# Shaping a minibinder against a Holophagaceae carrier domain

The starting design is an 86-residue helical minibinder that has no reliably predicted position on its target, a carrier domain-containing protein from Holophagaceae. All structures here are computed, and every verdict on binding comes from assessing those modelled interfaces, not from measurement.

Target sequence: MDVFYQKLREILECEDVRRDSDIGDFENWDSLGVLTILAMIDSEYKVALSSEEFLTVRRVGDLEDLLRAKLGR

Starting design: DELSEEESREELKEAFISILKEARRIRKSIEKSGDPEKREKFQEALQEFLEVFEKFVSSDDPDDEDAISEFKEAIEKFAEFLKELQ

A model of the two together, with the target as the first chain:
Amino acid sequence: MDVFYQKLREILECEDVRRDSDIGDFENWDSLGVLTILAMIDSEYKVALSSEEFLTVRRVGDLEDLLRAKLGR
Amino acid sequence: DELSEEESREELKEAFISILKEARRIRKSIEKSGDPEKREKFQEALQEFLEVFEKFVSSDDPDDEDAISEFKEAIEKFAEFLKELQ
Repeated sequence: MDVFYQKLREILECEDVRRDSDIGDFENWDSLGVLTILAMIDSEYKVALSSEEFLTVRRVGDLEDLLRAKLGR
Repeated sequence: DELSEEESREELKEAFISILKEARRIRKSIEKSGDPEKREKFQEALQEFLEVFEKFVSSDDPDDEDAISEFKEAIEKFAEFLKELQ
């Protein structure tokens, strides 16, 4: 999952991205950022998250958990 | 004009990610200028682009040439739109 966090830091333009980080703290977590994150996950892991699944995300760790569940890890 | 559809899907995804990085730079420029009309037009174009992307990734059929063509056209349209906003 180091690549996941590395890519997120690039997308969010923030070095302080941790599992317990609140998505509301990120300026770039808007419609453009969400689209970029979904595209990154599809490209890196071949996982397509639905809008309904993404709406459950409140912290970065929630997104990591969704990704791990899709990968069977 | 690559004819391999598997390579075309991955190349389109990479192009999509690349154009989104450019879009972020342009959004920051628009915010710096404080031009609300450009900001609104940018958000509208981005929303349309999101809808095409979601349709594309939701397709279970990798041989869906119409979905691939629509996504490619959307990428080209968005890139041209970004160029006009500069």

Substitutions always refer to the binder, and each design is made from the current lead, the best so far.

## L20Q, K28Q and Q43L

L20 and K28 lie in helix 1 and Q43 in helix 2, none with a dependable target contact. With these three substitutions, predicted binding suffers. The model still cannot place the binder, so contacts offer no explanation, and the starting design stays the lead.

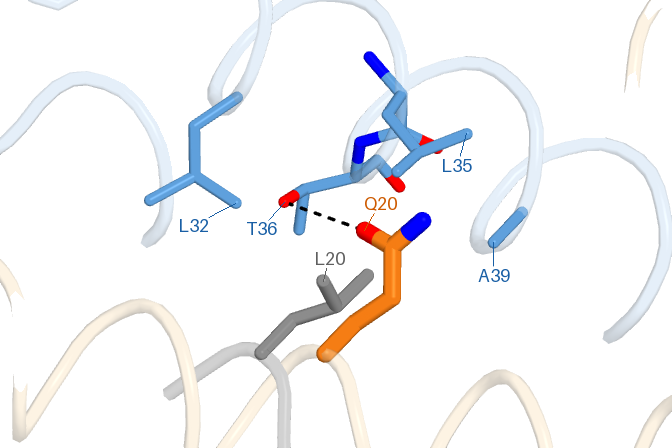
L20Q beside target L32, L35, T36 and A39, with the old side chain gray, the new one orange and target residues blue. Each close-up shows one of several predicted models, with close polar atoms joined by dashes; the description keeps to bonds found in a majority of the models.

## F16Y

This substitution adds a hydroxyl to F16, a helix 1 residue with no established partner. Relative to the current lead, it leaves the predicted association about the same. The binder's position remains uncertain, and F16 is kept.

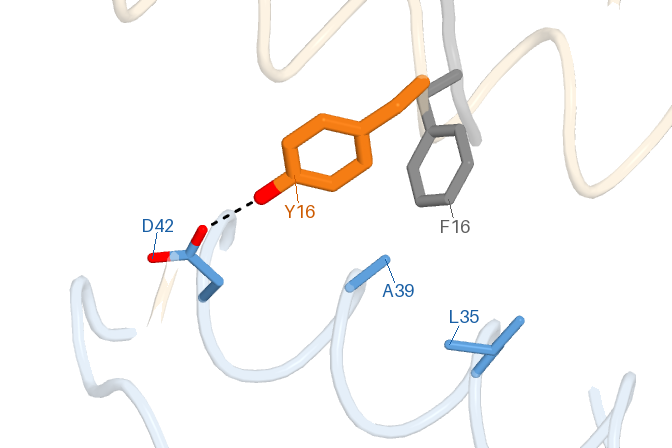
F16Y with target L35, A39 and D42.

## R27K and L46I

R27 in helix 1 and L46 in helix 2, neither with a defined contact, undergo conservative swaps. Once these are introduced, the design is predicted to be a far tighter binder, and it becomes the lead.

It now docks convincingly: K27 forms a salt bridge with target D30, and I46 rests against target S31 and L32. A positive charge beside an acid and a branched hydrocarbon beside a leucine both make sense. But the old residues offer similar chemistry, so the size of the gain is hard to explain, and neither substitution can be credited alone.

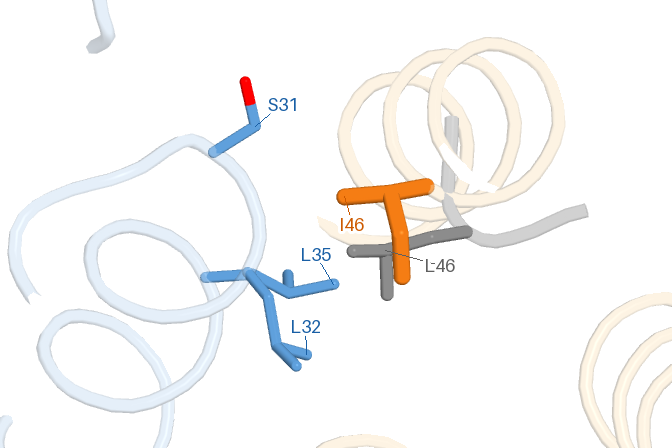
L46I with target S31, L32 and L35.

## Q43N, E54M and V57E

In helix 2, Q43 hydrogen-bonds to target S31, E54 hydrogen-bonds to target S51, including its backbone, and V57 leans on target A48. This design is a weaker predicted hit than the current lead and is set aside.

The shorter N43 has no lasting contact, and M54 touches S51 without hydrogen bonding. E57 still meets A48 but brings a negative charge near target D42. Lost hydrogen bonds and charge repulsion could both contribute.

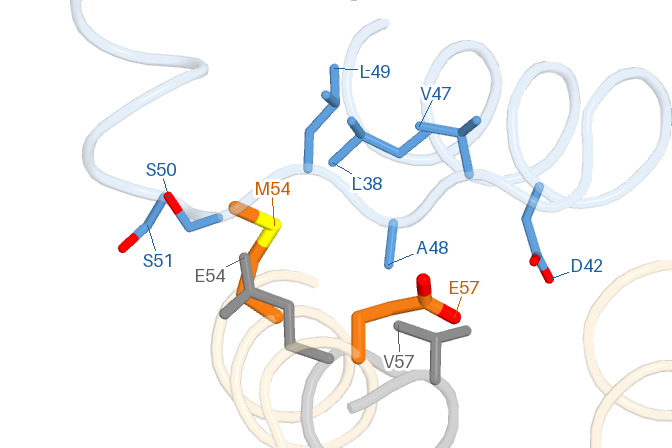
V57E and E54M with target D42, A48, S51 and their neighbours.

## K13R and L20M

In helix 1, K13 pairs with target D42 while lying near the like-charged target K46, and L20 nestles against target L35 and T36. In this variant, modelled recognition of the target is poorer, and the lead stands.

R13 keeps both charge interactions and spreads across target D42, S43 and K46, while binder K27 gains contact with target L32. M20 retains L35 but loses T36. That looser fit may outweigh the gains, though the substitutions are not separated here.

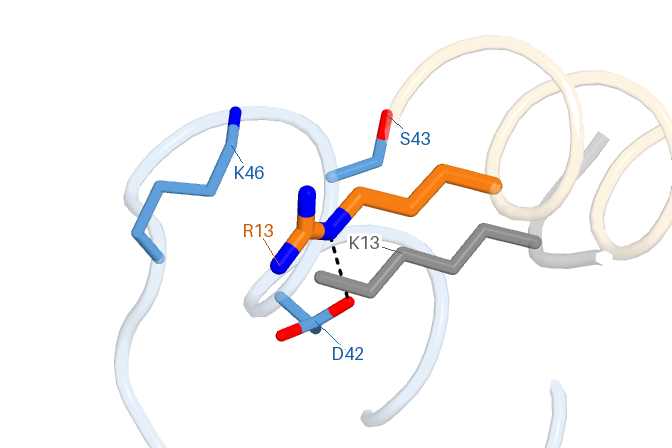
K13R with target D42, S43 and K46.

## A23Q, I46S and L50N

A23 in helix 1 touches target L32. In helix 2, I46 covers target S31 and L32, and L50 meets target L35. With these substitutions, predicted binding suffers badly, and none is kept.

The binder no longer settles into a reliable position. Polar side chains have replaced nonpolar ones facing the two target leucines, which suggests that covering this hydrophobic patch holds the complex together.

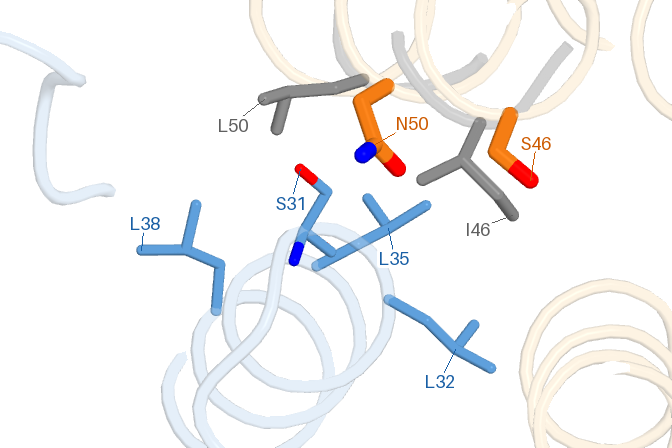
L50N and I46S, laid onto the earlier design's pose, with target S31, L32, L35 and L38.

## L3E and V57R

L3 in helix 1 makes no persistent target contact, while V57 in helix 2 touches target A48. Relative to the current lead, the pair strengthens the predicted association and is carried forward.

E3 also stays clear of the target. R57 keeps A48 and adds a hydrogen bond to the backbone of target L49. Elsewhere, binder L20 gains target L32 and binder F53 gains target D42. A long hydrogen-bond donor plausibly suits position 57, although a contribution from E3 cannot be excluded.

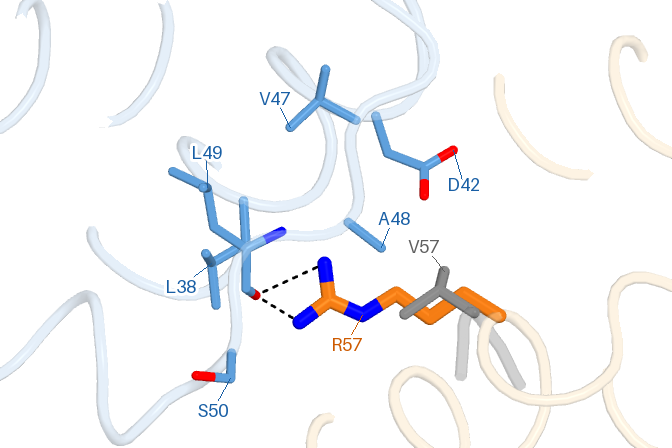
V57R with target D42, A48, L49 and their neighbours.

## F53Y

F53 in helix 2 lies across target L35, L38, A39 and D42. Once tyrosine is introduced, the design becomes a weaker binder in the prediction, so F53 stays.

Y53 touches only L35, and other contacts disappear: binder L20 with target L32, Q43 with target S31, and R57 with target A48. The added hydroxyl probably fits poorly on this largely nonpolar surface and shifts the binder.

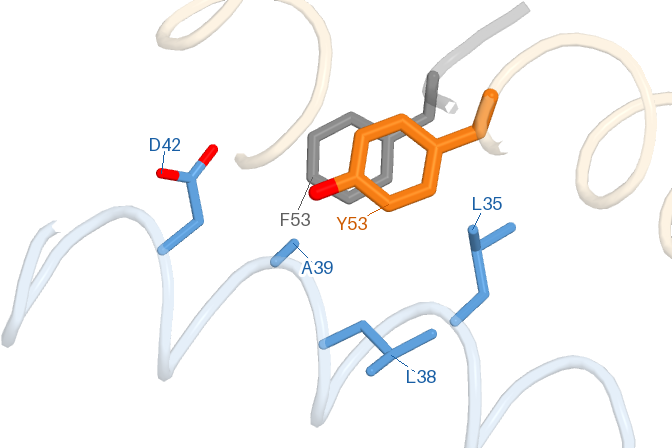
F53Y with target L35, L38, A39 and D42.

## F53Y and F78M

The same substitution at F53, which spans target L35, L38, A39 and D42, is now combined with one at F78, a helix 3 residue without a regular target contact. The result is a weaker predicted hit than the current lead and is dropped.

M78 stays off the interface. Y53 keeps L35, L38 and A39 and hydrogen-bonds to the backbone of L38, which binder R57 now touches too. However, binder F42, Q43 and F49 lose target L32, S31 and L35, respectively. Even with a partner, the hydroxyl seems to disturb the seating of helix 2.

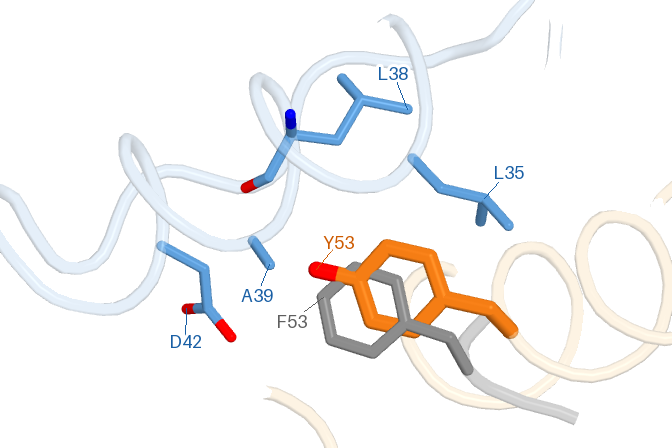
F53Y, in the design that also carries F78M, with target L35, L38, A39 and D42.

## E10W, F49T and R57Q

E10 in helix 1 forms a salt bridge with target K46. In helix 2, F49 touches target L35, and R57 meets target A48 and the L49 backbone. In this variant, predicted recognition is better, and it takes over as the lead.

W10 has no consistent contact, while the smaller T49 still reaches L35. Q57 keeps A48 and hydrogen-bonds to target D42, and binder E14 gains a hydrogen bond to target S43. The new bonds may more than repay those lost, but no single substitution can claim the gain.

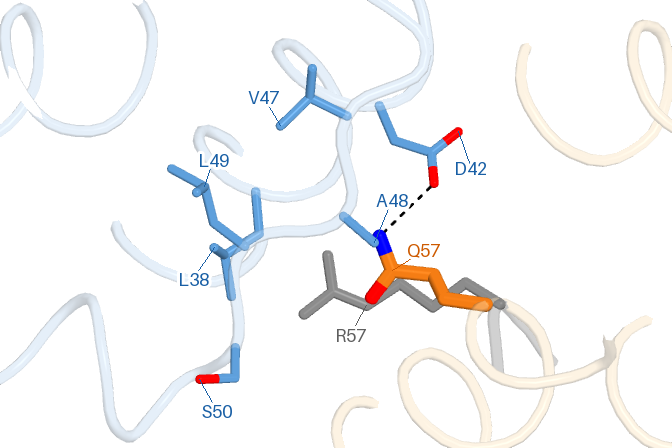
R57Q with target D42, A48, L49 and their neighbours.

## K13N and K28A

These helix 1 lysines form salt bridges, K13 with target D42 and K28 with target E13. With both replaced, computed binding suffers, and the lysines are retained.

N13 touches target S43 instead, A28 has no stable partner, and binder Q57 loses its bond to D42. Removing positive charges from opposite an acidic surface is the likely cost.

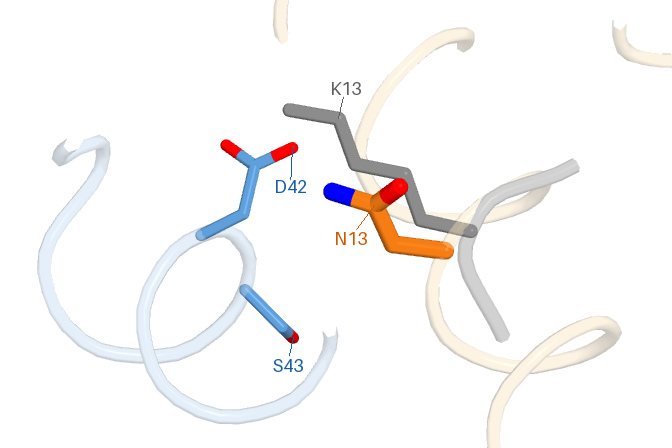
K13N with target D42 and S43.

## I17Y, L20T and Q43I

In helix 1, I17 contacts target A39 and L20 spans target L32, L35 and T36. Q43 in helix 2 hydrogen-bonds to target S31. Relative to the current lead, these substitutions greatly weaken the predicted association and are discarded.

Y17 lies against target I11, T36 and M40 instead of A39. T20 loses L32, and I43 cannot make the S31 bond. Binder E14 and Q57 also lose their hydrogen bonds, and T49 leaves target L35. Extra bulk at 17 and less at 20 may misalign the helices.

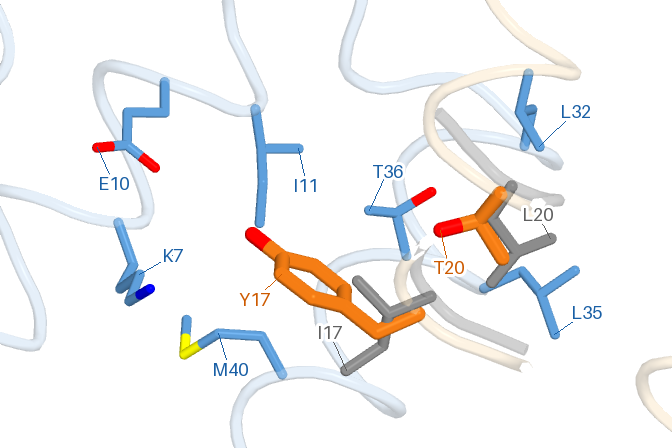
L20T and I17Y with target I11, L32, L35, T36, M40 and their neighbours.

## L20M

Here helix 1 changes only at L20, which sits against target L32, L35 and T36. Once methionine is introduced, the design is expected to be a weaker binder, so leucine stays.

M20 touches the same residues, and binder E14 moves near the like-charged target E44. The contacts explain little, but branched leucine may fill this site better than flexible methionine, consistent with the earlier M20 design.

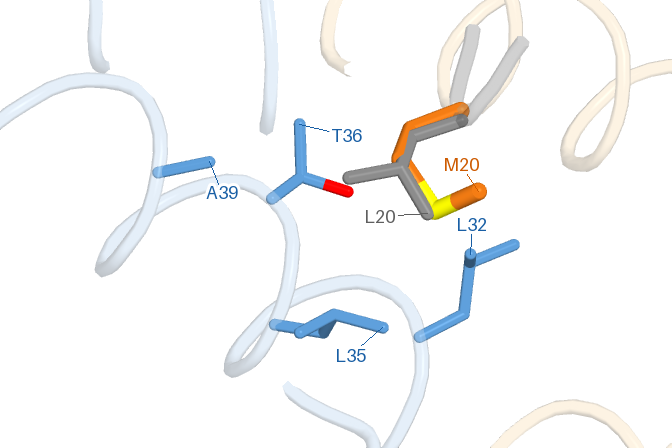
L20M with target L32, L35, T36 and A39.

## K13Y, L20Y and Q57R

In helix 1, K13 pairs with target D42 and L20 covers target L32, L35 and T36. Q57 in helix 2 bonds to D42 and touches target A48. This design is a far weaker predicted hit than the current lead, which stands.

Y13 trades the salt bridge for contact with target M40 and S43, and R57 only brushes the target. Y20 reaches target I11, N28 and G33, bonding to the first two, but abandons L35. Binder K27 and F42 lose target L32, and Q43 loses target S31. Since an earlier lead accommodated R57, the tyrosines are the likelier cause, perhaps by displacing the binder.

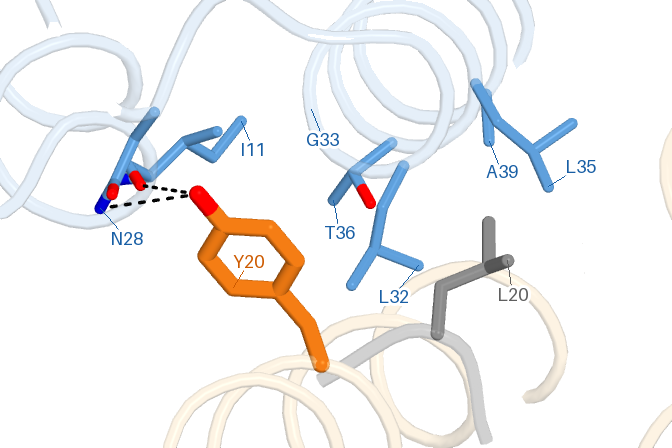
L20Y with target I11, N28, L32, G33, L35, T36 and A39.

## E6Y and F53D

E6 in helix 1 forms a salt bridge with target K46, and F53 in helix 2 rests on target L38, A39 and D42. In this variant, modelled recognition is much poorer, and neither substitution is kept.

Y6 has no steady partner, and D53 touches only target L35. Binder Q43 loses its bond to target S31, and Q57 switches from D42 to the target L49 backbone. A small acid is probably a poor replacement for a ring on a nonpolar surface beside D42, and the lost salt bridge may add to the cost.

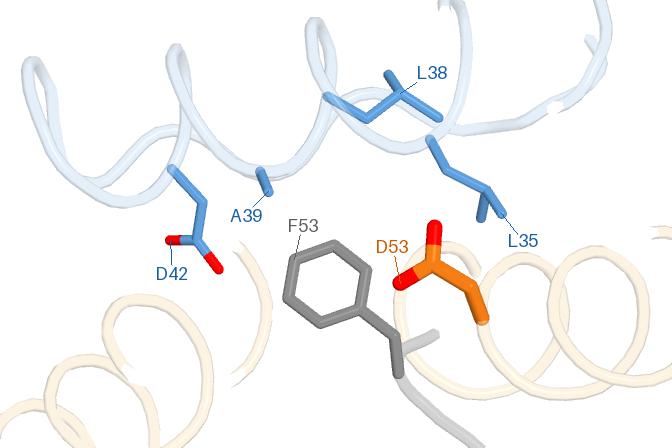
F53D with target L35, L38, A39 and D42.

## T49R

T49 in helix 2 touches target L35. With arginine here, predicted binding improves, and the design becomes the lead.

R49 only grazes L35, so its own contacts do not explain the gain. In helix 1, K13 gains target S43 and I17 gains target M40, although E14 approaches the like-charged target E44. The benefit may come from a small reseating of the binder, or from added positive charge near an acidic target.

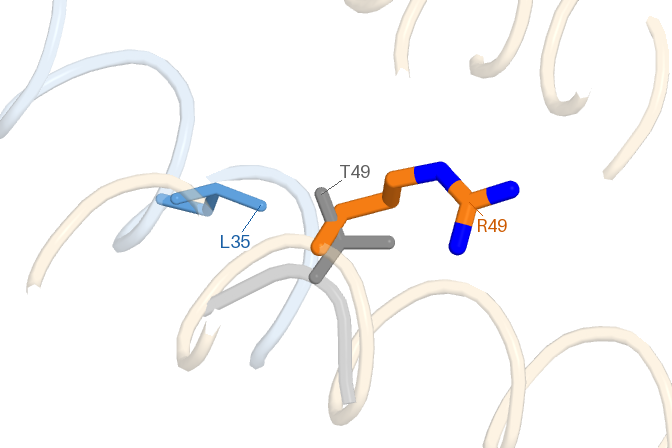
T49R with target L35.

## The final design

The T49R design is the best overall, with a confidently modelled interface and far better predicted binding than the start. It carries L3E, E10W, R27K, L46I, F49R and V57Q.

Final design: DEESEEESRWELKEAFISILKEARRIKKSIEKSGDPEKREKFQEAIQERLEVFEKFQSSDDPDDEDAISEFKEAIEKFAEFLKELQ

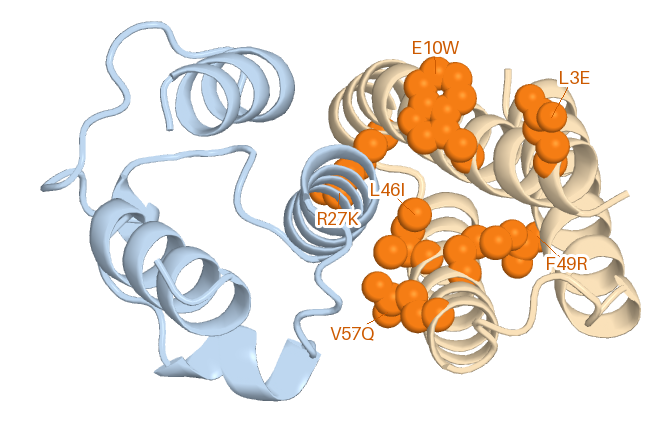
The final complex, with the target pale blue, the binder pale orange and side chains that differ from the start as orange spheres.

## What this target wants

The predictions favor close-fitting nonpolar cover of target L32, L35, T36, L38, A39 and M40. Binder F16, I17, L20 and A23 supply it from helix 1, and F42, I46, L50 and F53 from helix 2. Single substitutions give the clearest evidence, favoring leucine over methionine at 20 and phenylalanine over tyrosine at 53. They also favor arginine over threonine at 49, for uncertain reasons.

Around this patch, the models favor charges that complement the target: binder K13 opposite D42, R24 and K27 opposite D30, K21 opposite E10, K28 opposite E13, and E6 opposite K46. They also favor hydrogen bonds from binder Q43 to target S31 and from binder Q57 to target D42. These preferences are less certain, since they rest on combined substitutions or on contacts alone.

The predictions argue against polar side chains at binder positions 23, 46 and 50, acids at 53 or 57 near target D42, and tyrosine at 13, 17 or 20, although these too come from combined substitutions. New contacts seem to count for little when they pull the binder away from target L32 and L35.